# A minibinder for an aspartyl/asparaginyl/proline hydroxylase domain

The target is an aspartyl/asparaginyl/proline hydroxylase domain-containing protein: MEARTKYKLPTHGELKHIDIDLDKLQAATDKLAAEYVDVKTANKMLCDNHMALSKSVYDNFMQINLTEFGGDKELKYTDSIKERLRRGEEKLYNKPNDKYIGSYFEEITSQFKCDKMRVRITKLDPGTDVPMHIDYDPTYATRVVIPVYTNPKVKNRFKVRGEEVETHLEAGKAYFFNTGFAHGVFNESDEPRIAFMFSLDGQDDITDIKL

The starting binder has 94 residues: MNLLDEIDEILEDLEDVDEDNNYDFLDDISVFLDQFENNEELNDEELSKELKKYYKQAKKEVKKNGEISPEVKKELKSILKPIKKKVKKVLSKF

Modelled complex:
């Protein structure tokens, strides 16, 4: 079966077959509280990620990589964007580190059939507005988002067919996220939003996600 | 993720935009335009104004006729190319 493009998938969907103990996930995440670095540093091997976010967003957007860059050399953007993405940054962040190996994070990702890429924890400080942007079509990589700490004032936004759609994601649930549509997240709360996220090399884990 | 990726995707999609994806194509342009207008390293009032002009015309044509005219597609392509060149130039400094 051929992979579904962004047009054949909803904006998001819960992956109900994934079993998560939220207390364990929060405890594992809390142990890494000192390991956050700014997202520009965490993503230093990504091609040209700087221009998607303003400096003020970068200052309030933190990340812990659980898989590191495993490639031999820096990617270049002289090829077509599709070819660069197929060879590129998601698939090459595939080297598990000490924070991931043997952790509860690995226990969660082991429930997914597809290869895992760019496994990470992200933190948005209070008031951070990640503006609308587009990442990869799901044919390249399938994003999974698992909120660890969130609240109803964390607004996940999509823009689809001229309409802005807002949704709230529940902590401890796994979600497919259609990054081929324009999307953003606004932490309008006074608490940090923390999410465990990764990409999958394929769509075998989202067969039940339908329009 | 990055602005170069977004504009490359828009340029590729422009070749294949049809009645099934034209609204989503327009959304991609509007998102890029917001990012381009508000980026401190890229701000270029002339290029932004011209892209916005043809974006508005394309949006009007889709609403009225269900498709973007060949003339507006040509103008969009014509303005997106120098915008891409500027994005590349700025990225080469970082």

The site combines basic target residues, including Lys6, Lys82, Lys159 and Arg161, with hydrophobic ones such as Tyr7, Ile81, Met132, Ile134 and Phe181. The binder meets it mainly through its acidic helices 1 and 2. All structures and outcomes here are computed, with no assay behind them. Each trial modifies the incumbent, the best design so far, and is compared with it.

## The Met51 flank and helix 2

Trial 1 is Leu42→Val, shortening a binder loop residue that rests on target Met51. The predicted hold on the target is essentially unchanged, and the incumbent stays. Valine finds no steady partner, and binder Gln35 loses its hydrogen bond to the target Met132 backbone, so both contacts look dispensable.

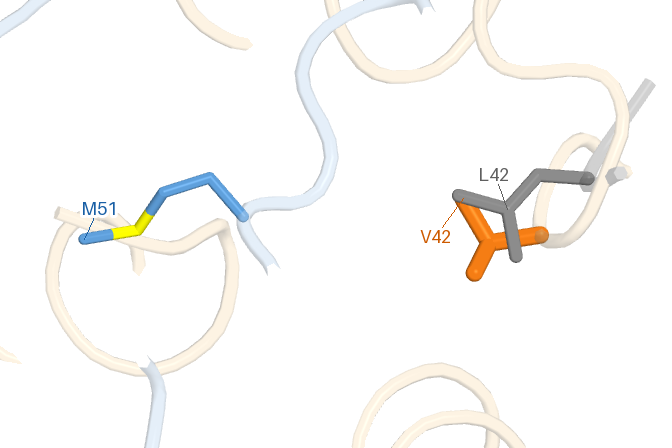
Leu42→Val beside target Met51, with the old side chain gray, the new one orange and target residues blue. These views use one predicted model apiece and draw its polar contacts as dashes; only those that persist from model to model count as bonds in the text.

Trial 2 is Val31→Leu/Leu91→Glu. The binder's valine sits against target Met132 and Ala182, its leucine against target Met51. The short version is likely worse binding, with no reliable placement of the binder. Leucine may crowd the valine's niche, or glutamate may be a poor partner for methionine.

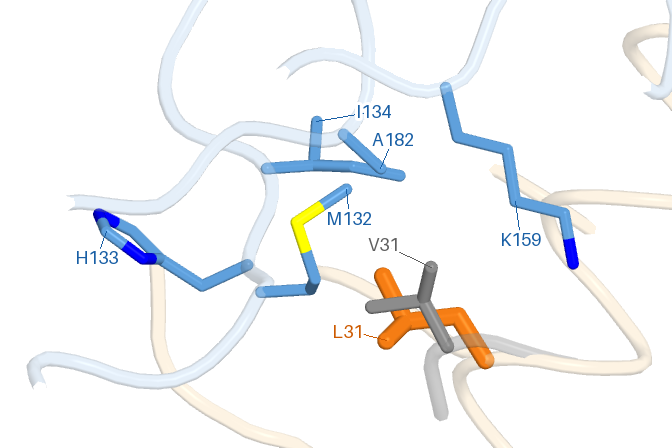
Val31→Leu among target Met132, Ile134 and Ala182.

Trial 3 takes Ser30→Tyr/Gln35→Tyr in helix 2, where the serine hydrogen-bonds to target Lys159 and the glutamine to the target Met132 backbone. This pair is predicted to worsen binding and leaves the docking uncertain. The rings may be too bulky for these polar positions, though neither is tested alone.

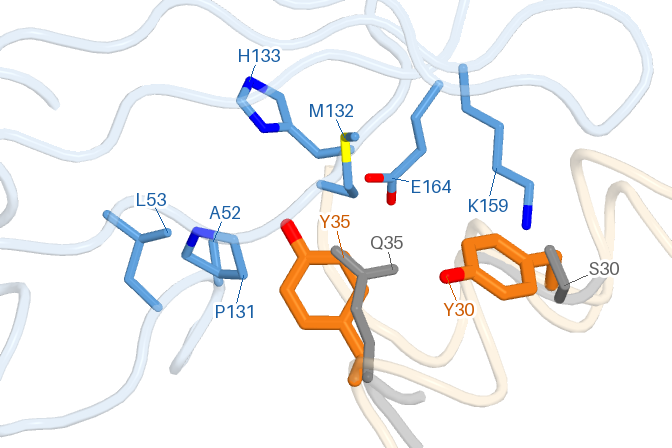
Ser30→Tyr/Gln35→Tyr near target Lys159 and Met132.

Trial 4 is Asp24→Pro/Phe94→Tyr. The aspartate lies on target Tyr7 and Phe181 and hydrogen-bonds to the target Arg161 backbone, while the terminal phenylalanine touches target His50. The change decreases predicted affinity, and no convincing complex emerges. I suspect the proline, whose side chain cannot make that hydrogen bond, but the tyrosine may contribute.

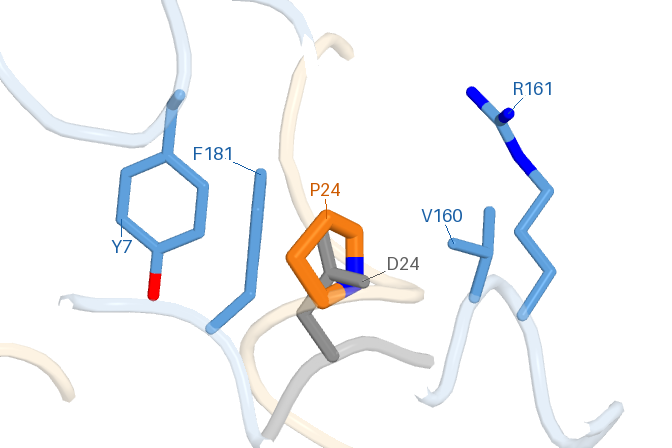
Asp24→Pro near target Tyr7, Arg161 and Phe181.

## The start of helix 1

Trial 5 is Leu4→Phe, replacing a binder leucine that leans on target Tyr77. The model makes this an improvement, and it becomes the incumbent. The ring lies against target Arg84 instead, while binder Gln35 loses its backbone partner. An aromatic face suits arginine's flat, charged group, which plausibly explains the gain.

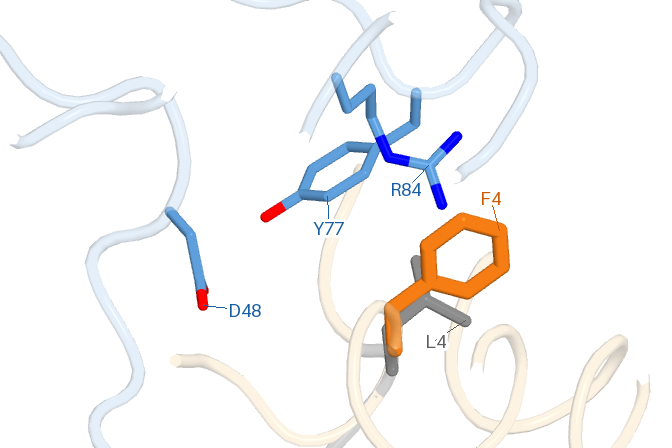
Leu4→Phe with target Tyr77 and Arg84.

Trial 6 is Phe4→Gln/Ser30→Gln/Glu41→Asp. The outgoing residues respectively pack on target Arg84, hydrogen-bond to target Lys159 and graze target His50. Predicted association is disfavored relative to the incumbent. Binder Gln30 keeps the hydrogen bond, but Gln4 and Asp41 have no steady partners, and binder Asp8 leaves target Ile81. Losing the ring is a likely contributor.

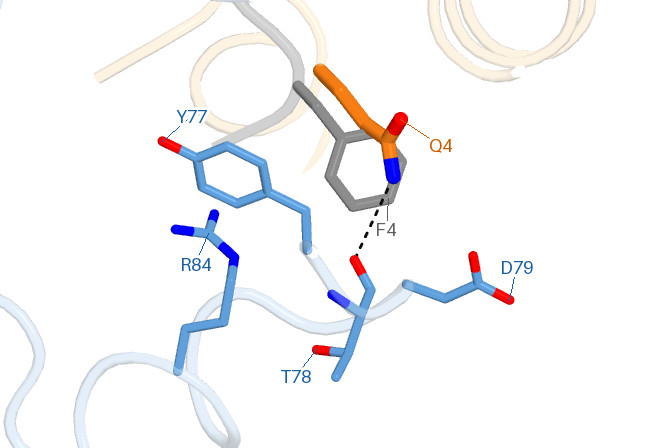
Phe4→Gln near target Tyr77 and Arg84.

## The target's 159–162 segment

Trial 7 is Asp27→Gly. This helix 2 aspartate packs against target Lys159 and hydrogen-bonds to the backbone of target Arg161 and Gly162. The predicted hold loosens, and the binder has no dependable position. Since the swap comes alone, it points to Asp27 as an anchor, its carboxylate probably accepting backbone NH groups. Glycine may also destabilize the helix.

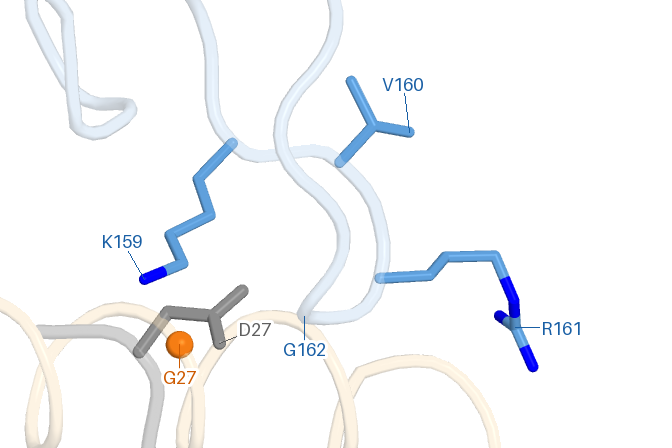
Asp27→Gly beside target Lys159, Val160, Arg161 and Gly162.

Trial 8 is Phe25→Trp/Asp27→Asn/Asp28→Trp. Along with altering that aspartate, it replaces a phenylalanine that brushes target Tyr7 and an aspartate that salt-bridges to target Lys6 and touches target Ile134. Binding is likely worse, and the docking is unresolved. Asparagine lacks the anchor's charge, but the tryptophans' bulk could equally be responsible.

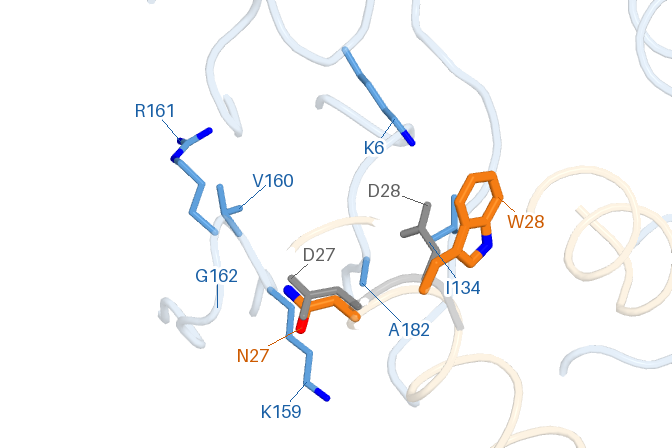
Asp27→Asn/Asp28→Trp near target Lys6, Ile134 and Arg161.

## Helix 1 and the interface margins

Trial 9 brings Asp5→Glu/Glu41→Leu/Leu91→Tyr. Binder Asp5 rests on target Ile81 and pairs with target Arg84, while the other two only skim target His50 and Tyr77. The combination is expected to worsen binding, and it yields no trustworthy complex. A longer acid might fit less well, but the contacts identify no culprit.

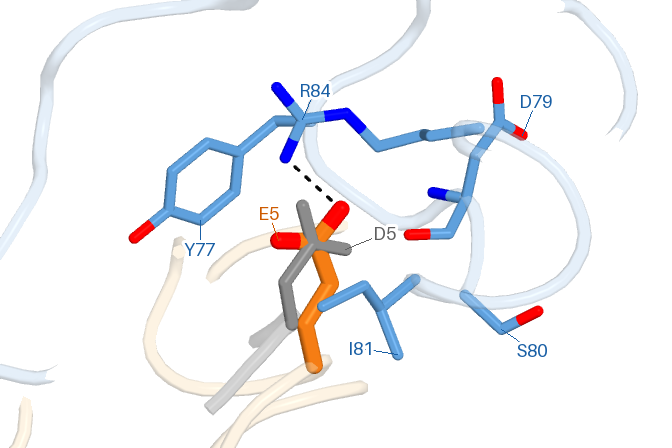
Asp5→Glu near target Ile81 and Arg84.

Trial 10 is Tyr23→Leu/Asp34→Glu/Phe94→Gln. The tyrosine lies along target Arg161, the aspartate has no steady partner, and the phenylalanine meets target His50. Predicted affinity increases, and all three swaps carry forward. Leucine keeps the arginine contact, while Glu34 and Gln94 make no consistent contact. Binder Asp5 leaves target Ile81, and binder Asp5 and Glu9 approach target Glu89 and Asp137, which share their charge. These contacts do not explain the gain.

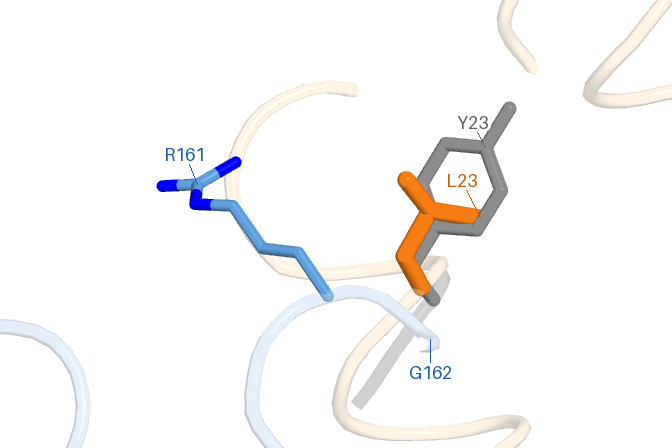
Tyr23→Leu beside target Arg161 and Gly162.

Trial 11 is Asp8→Tyr/Leu23→Tyr/Ser92→Leu, replacing residues that touch target Ile81, Arg161 and, faintly, Tyr77. The prediction is a regression from the incumbent. Binder Tyr8 lies on target Lys82, Tyr23 stays on target Arg161, and Leu92 has no steady partner. Binder Asp20 loses its backbone hydrogen bond to target Arg161, and binder Leu91 leaves target Tyr77. Trials 10 and 11 both fit a preference for leucine at 23, without isolating it.

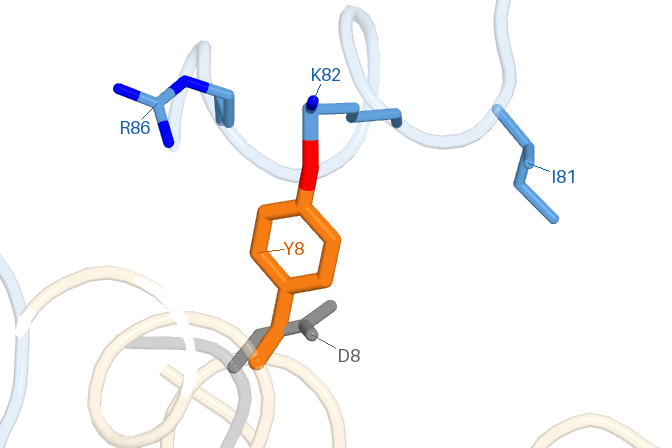
Asp8→Tyr near target Ile81, Lys82 and Arg86.

Trial 12 is Asp13→Trp/Gln94→Leu. The aspartate forms a salt bridge with target Arg4, and the glutamine has no regular partner. Modelled association is weaker than the incumbent's. The tryptophan reaches target Tyr7, the leucine reaches target His50, and binder Glu40 pairs with target Lys55. These gains apparently fail to repay the loss of the Arg4 salt bridge and of binder Asp27's hydrogen bond to the target Arg161 backbone.

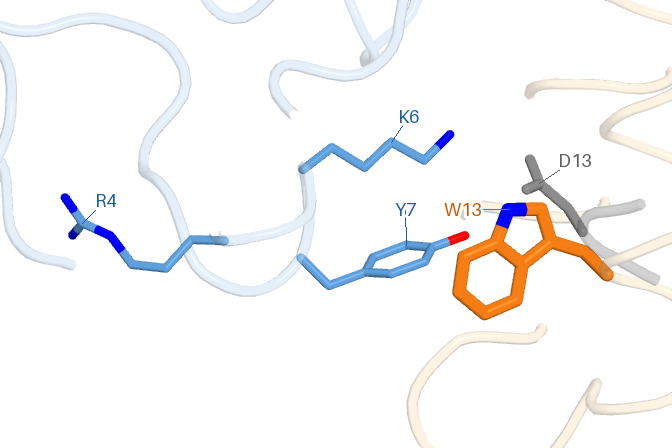
Asp13→Trp with target Arg4, Lys6 and Tyr7.

## Between target Tyr7 and Arg161

Trial 13 is Glu12→Ile/Asp24→Ala/Asp27→Tyr. The glutamate lies against target Lys82, and both aspartates hydrogen-bond to the target backbone around Arg161. The predicted hold loosens drastically, leaving no credible docking. Stripping both backbone-binding side chains is the likely cause, consistent with trial 7, although the isoleucine may add to it.

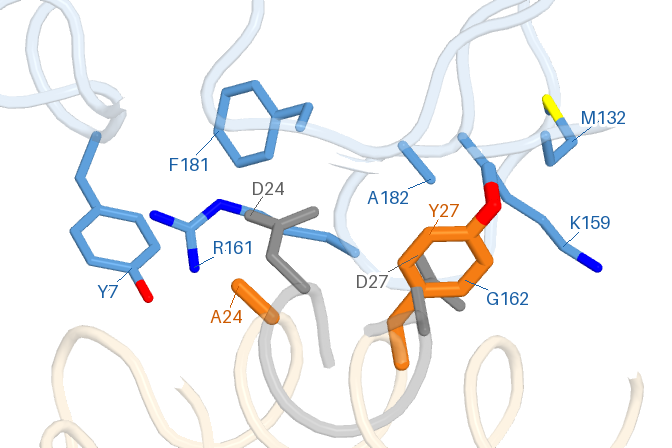
Asp24→Ala/Asp27→Tyr near target Lys159, Arg161, Gly162 and Phe181.

Trial 14 is Asp24→Thr/Phe25→Ile. Binder Asp24 packs on target Tyr7, Arg161 and Phe181 besides making its backbone hydrogen bond, and Phe25 just reaches target Tyr7. Binding is likely better, and this becomes the incumbent. Threonine retains the hydrogen bond and both aromatic contacts, while isoleucine remains marginal. Binder Asp13 now hydrogen-bonds to target Tyr7, and binder Val17 packs against it. A hydroxyl plus a methyl may suit this aromatic setting better than a carboxylate, but the two swaps share the credit.

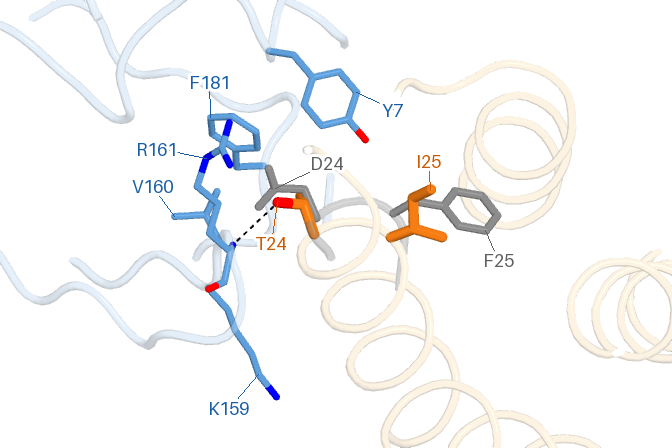
Asp24→Thr/Phe25→Ile near target Tyr7, Arg161 and Phe181.

Trial 15 is Asn21→Ile, in the binder loop that rests on target Tyr7. This swap is predicted to worsen binding. Isoleucine still touches the ring, but binder Val17 no longer does, and binder Asp20 trades its backbone hydrogen bond to target Arg161 for a salt bridge. The loop may prefer a smaller, polar residue here.

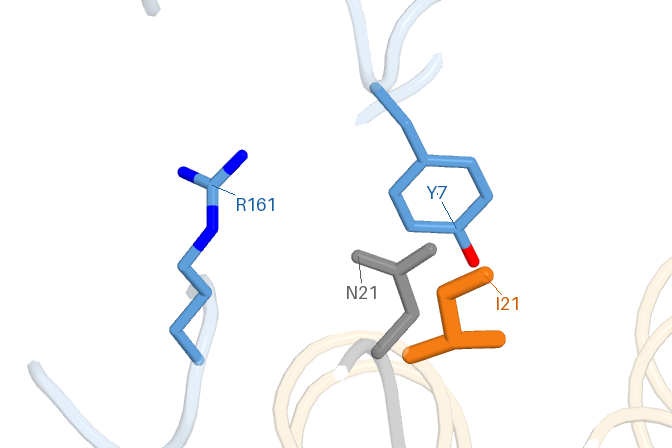
Asn21→Ile with target Tyr7 and Arg161.

## Around target Ile134 and Arg4

Trial 16 is Glu6→Gln, neutralizing a helix 1 residue that lies against target Ile134. Predicted affinity is not appreciably altered, so the incumbent stays. Glutamine packs the same way, suggesting that shape matters more than charge here. Binder Asp20 loses its backbone hydrogen bond at no evident cost.

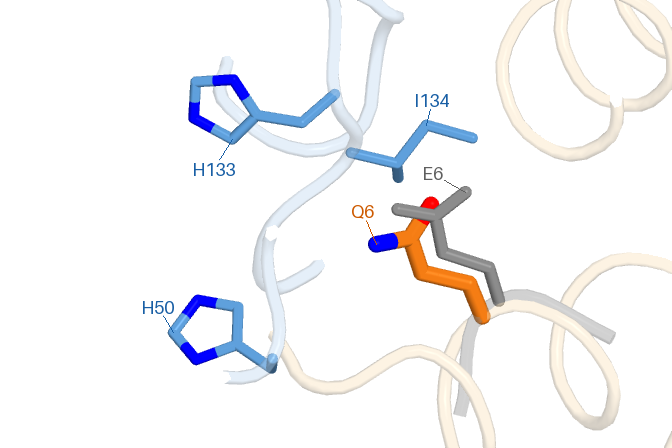
Glu6→Gln near target His133 and Ile134.

Trial 17 is Asp28→Met, removing the aspartate that pairs with target Lys6 and touches target Ile134. The model shows no real change, and the swap is not kept. Methionine retains the isoleucine contact. Binder Glu6 gains a hydrogen bond to the target Ile134 backbone, while binder Val17 and Asp20 lose contacts. The salt bridge seems replaceable, perhaps offset by hydrophobic packing.

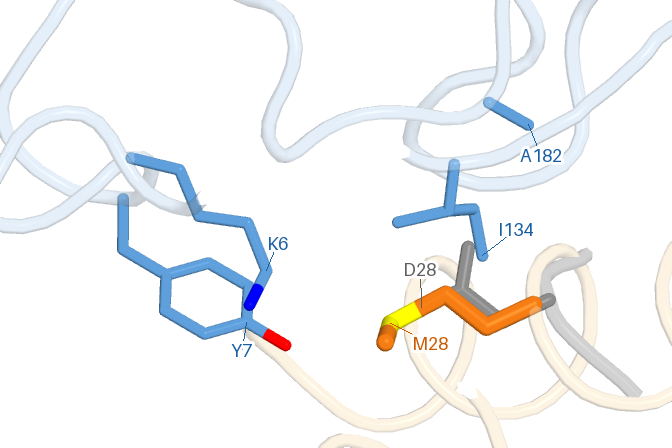
Asp28→Met near target Lys6 and Ile134.

Trial 18 is Glu9→Tyr/Asn21→Thr/Pro70→Glu. The glutamate salt-bridges to target Arg4, the asparagine touches target Tyr7, and the proline in helix 4 makes no steady contact. Predicted association is favored over the incumbent, and all three swaps are kept. Binder Tyr9 packs against target Arg4, Leu85 and Tyr140 and hydrogen-bonds to Arg4 through its backbone, while binder Glu12 picks up the salt bridge. Binder Thr21 stays on target Tyr7, Glu70 has no partner, and Val17 and Asp20 lose contacts. The tyrosine's broad packing is the most plausible source of the gain, though it is not isolated.

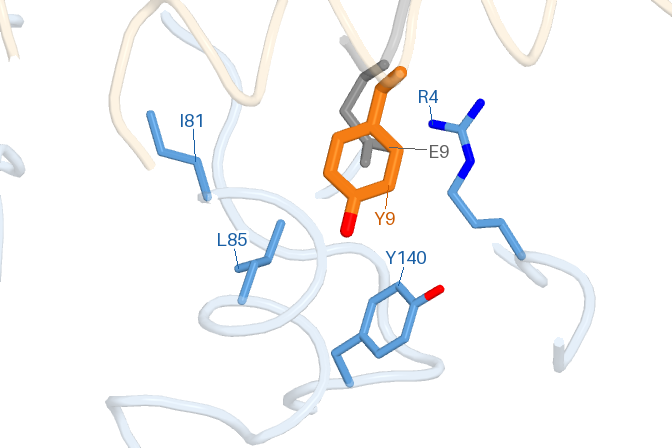
Glu9→Tyr among target Arg4, Ile81, Leu85 and Tyr140.

## The assembled interface

The best design is that of trial 18, which also carries the swaps from trials 5, 10 and 14. Its modelled interface is confident, and its predicted binding is far better than the starting binder's.

Final binder: MNLFDEIDYILEDLEDVDEDTNLTILDDISVFLEQFENNEELNDEELSKELKKYYKQAKKEVKKNGEISEEVKKELKSILKPIKKKVKKVLSKQ

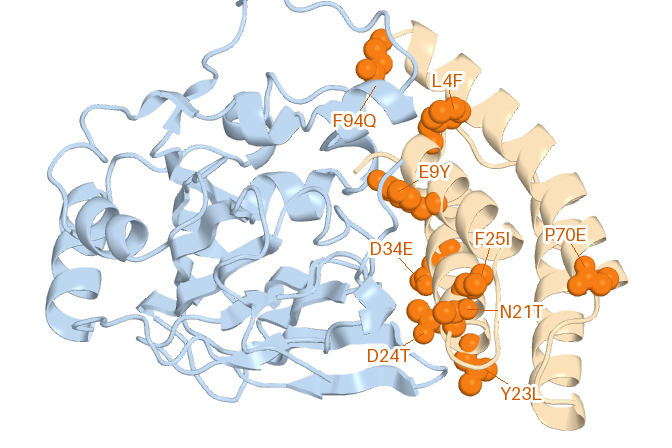
The final complex, with the target pale blue, the binder pale orange and side chains that differ from the start as orange spheres.

The predictions favor a helix 2 anchored to the target's 160–162 backbone. Binder position 27 wants aspartate, as every design replacing it fares worse. Position 24 appears to need a small hydrogen-bonding side chain, with threonine fitting beside target Tyr7 and Phe181. Leu23 on target Arg161 and Val31 on target Met132 and Ala182 supply compact packing.

On helix 1, the predictions favor tyrosine at 9, against target Arg4, Leu85 and Tyr140, with acids at 12 and 13 pairing with target Arg4. Phenylalanine at 4 helps on its own, though its contact with target Arg84 does not persist in the final model. Binder positions 6, 28 and 42 tolerate the single swaps tried.

The predictions argue against isoleucine at 21 and, less directly because the swaps come in groups, against proline or alanine at 24 and new bulky aromatics at 27, 28, 30 and 35. Above all, they discourage giving up the hydrogen bonds to the target backbone for extra hydrophobic surface.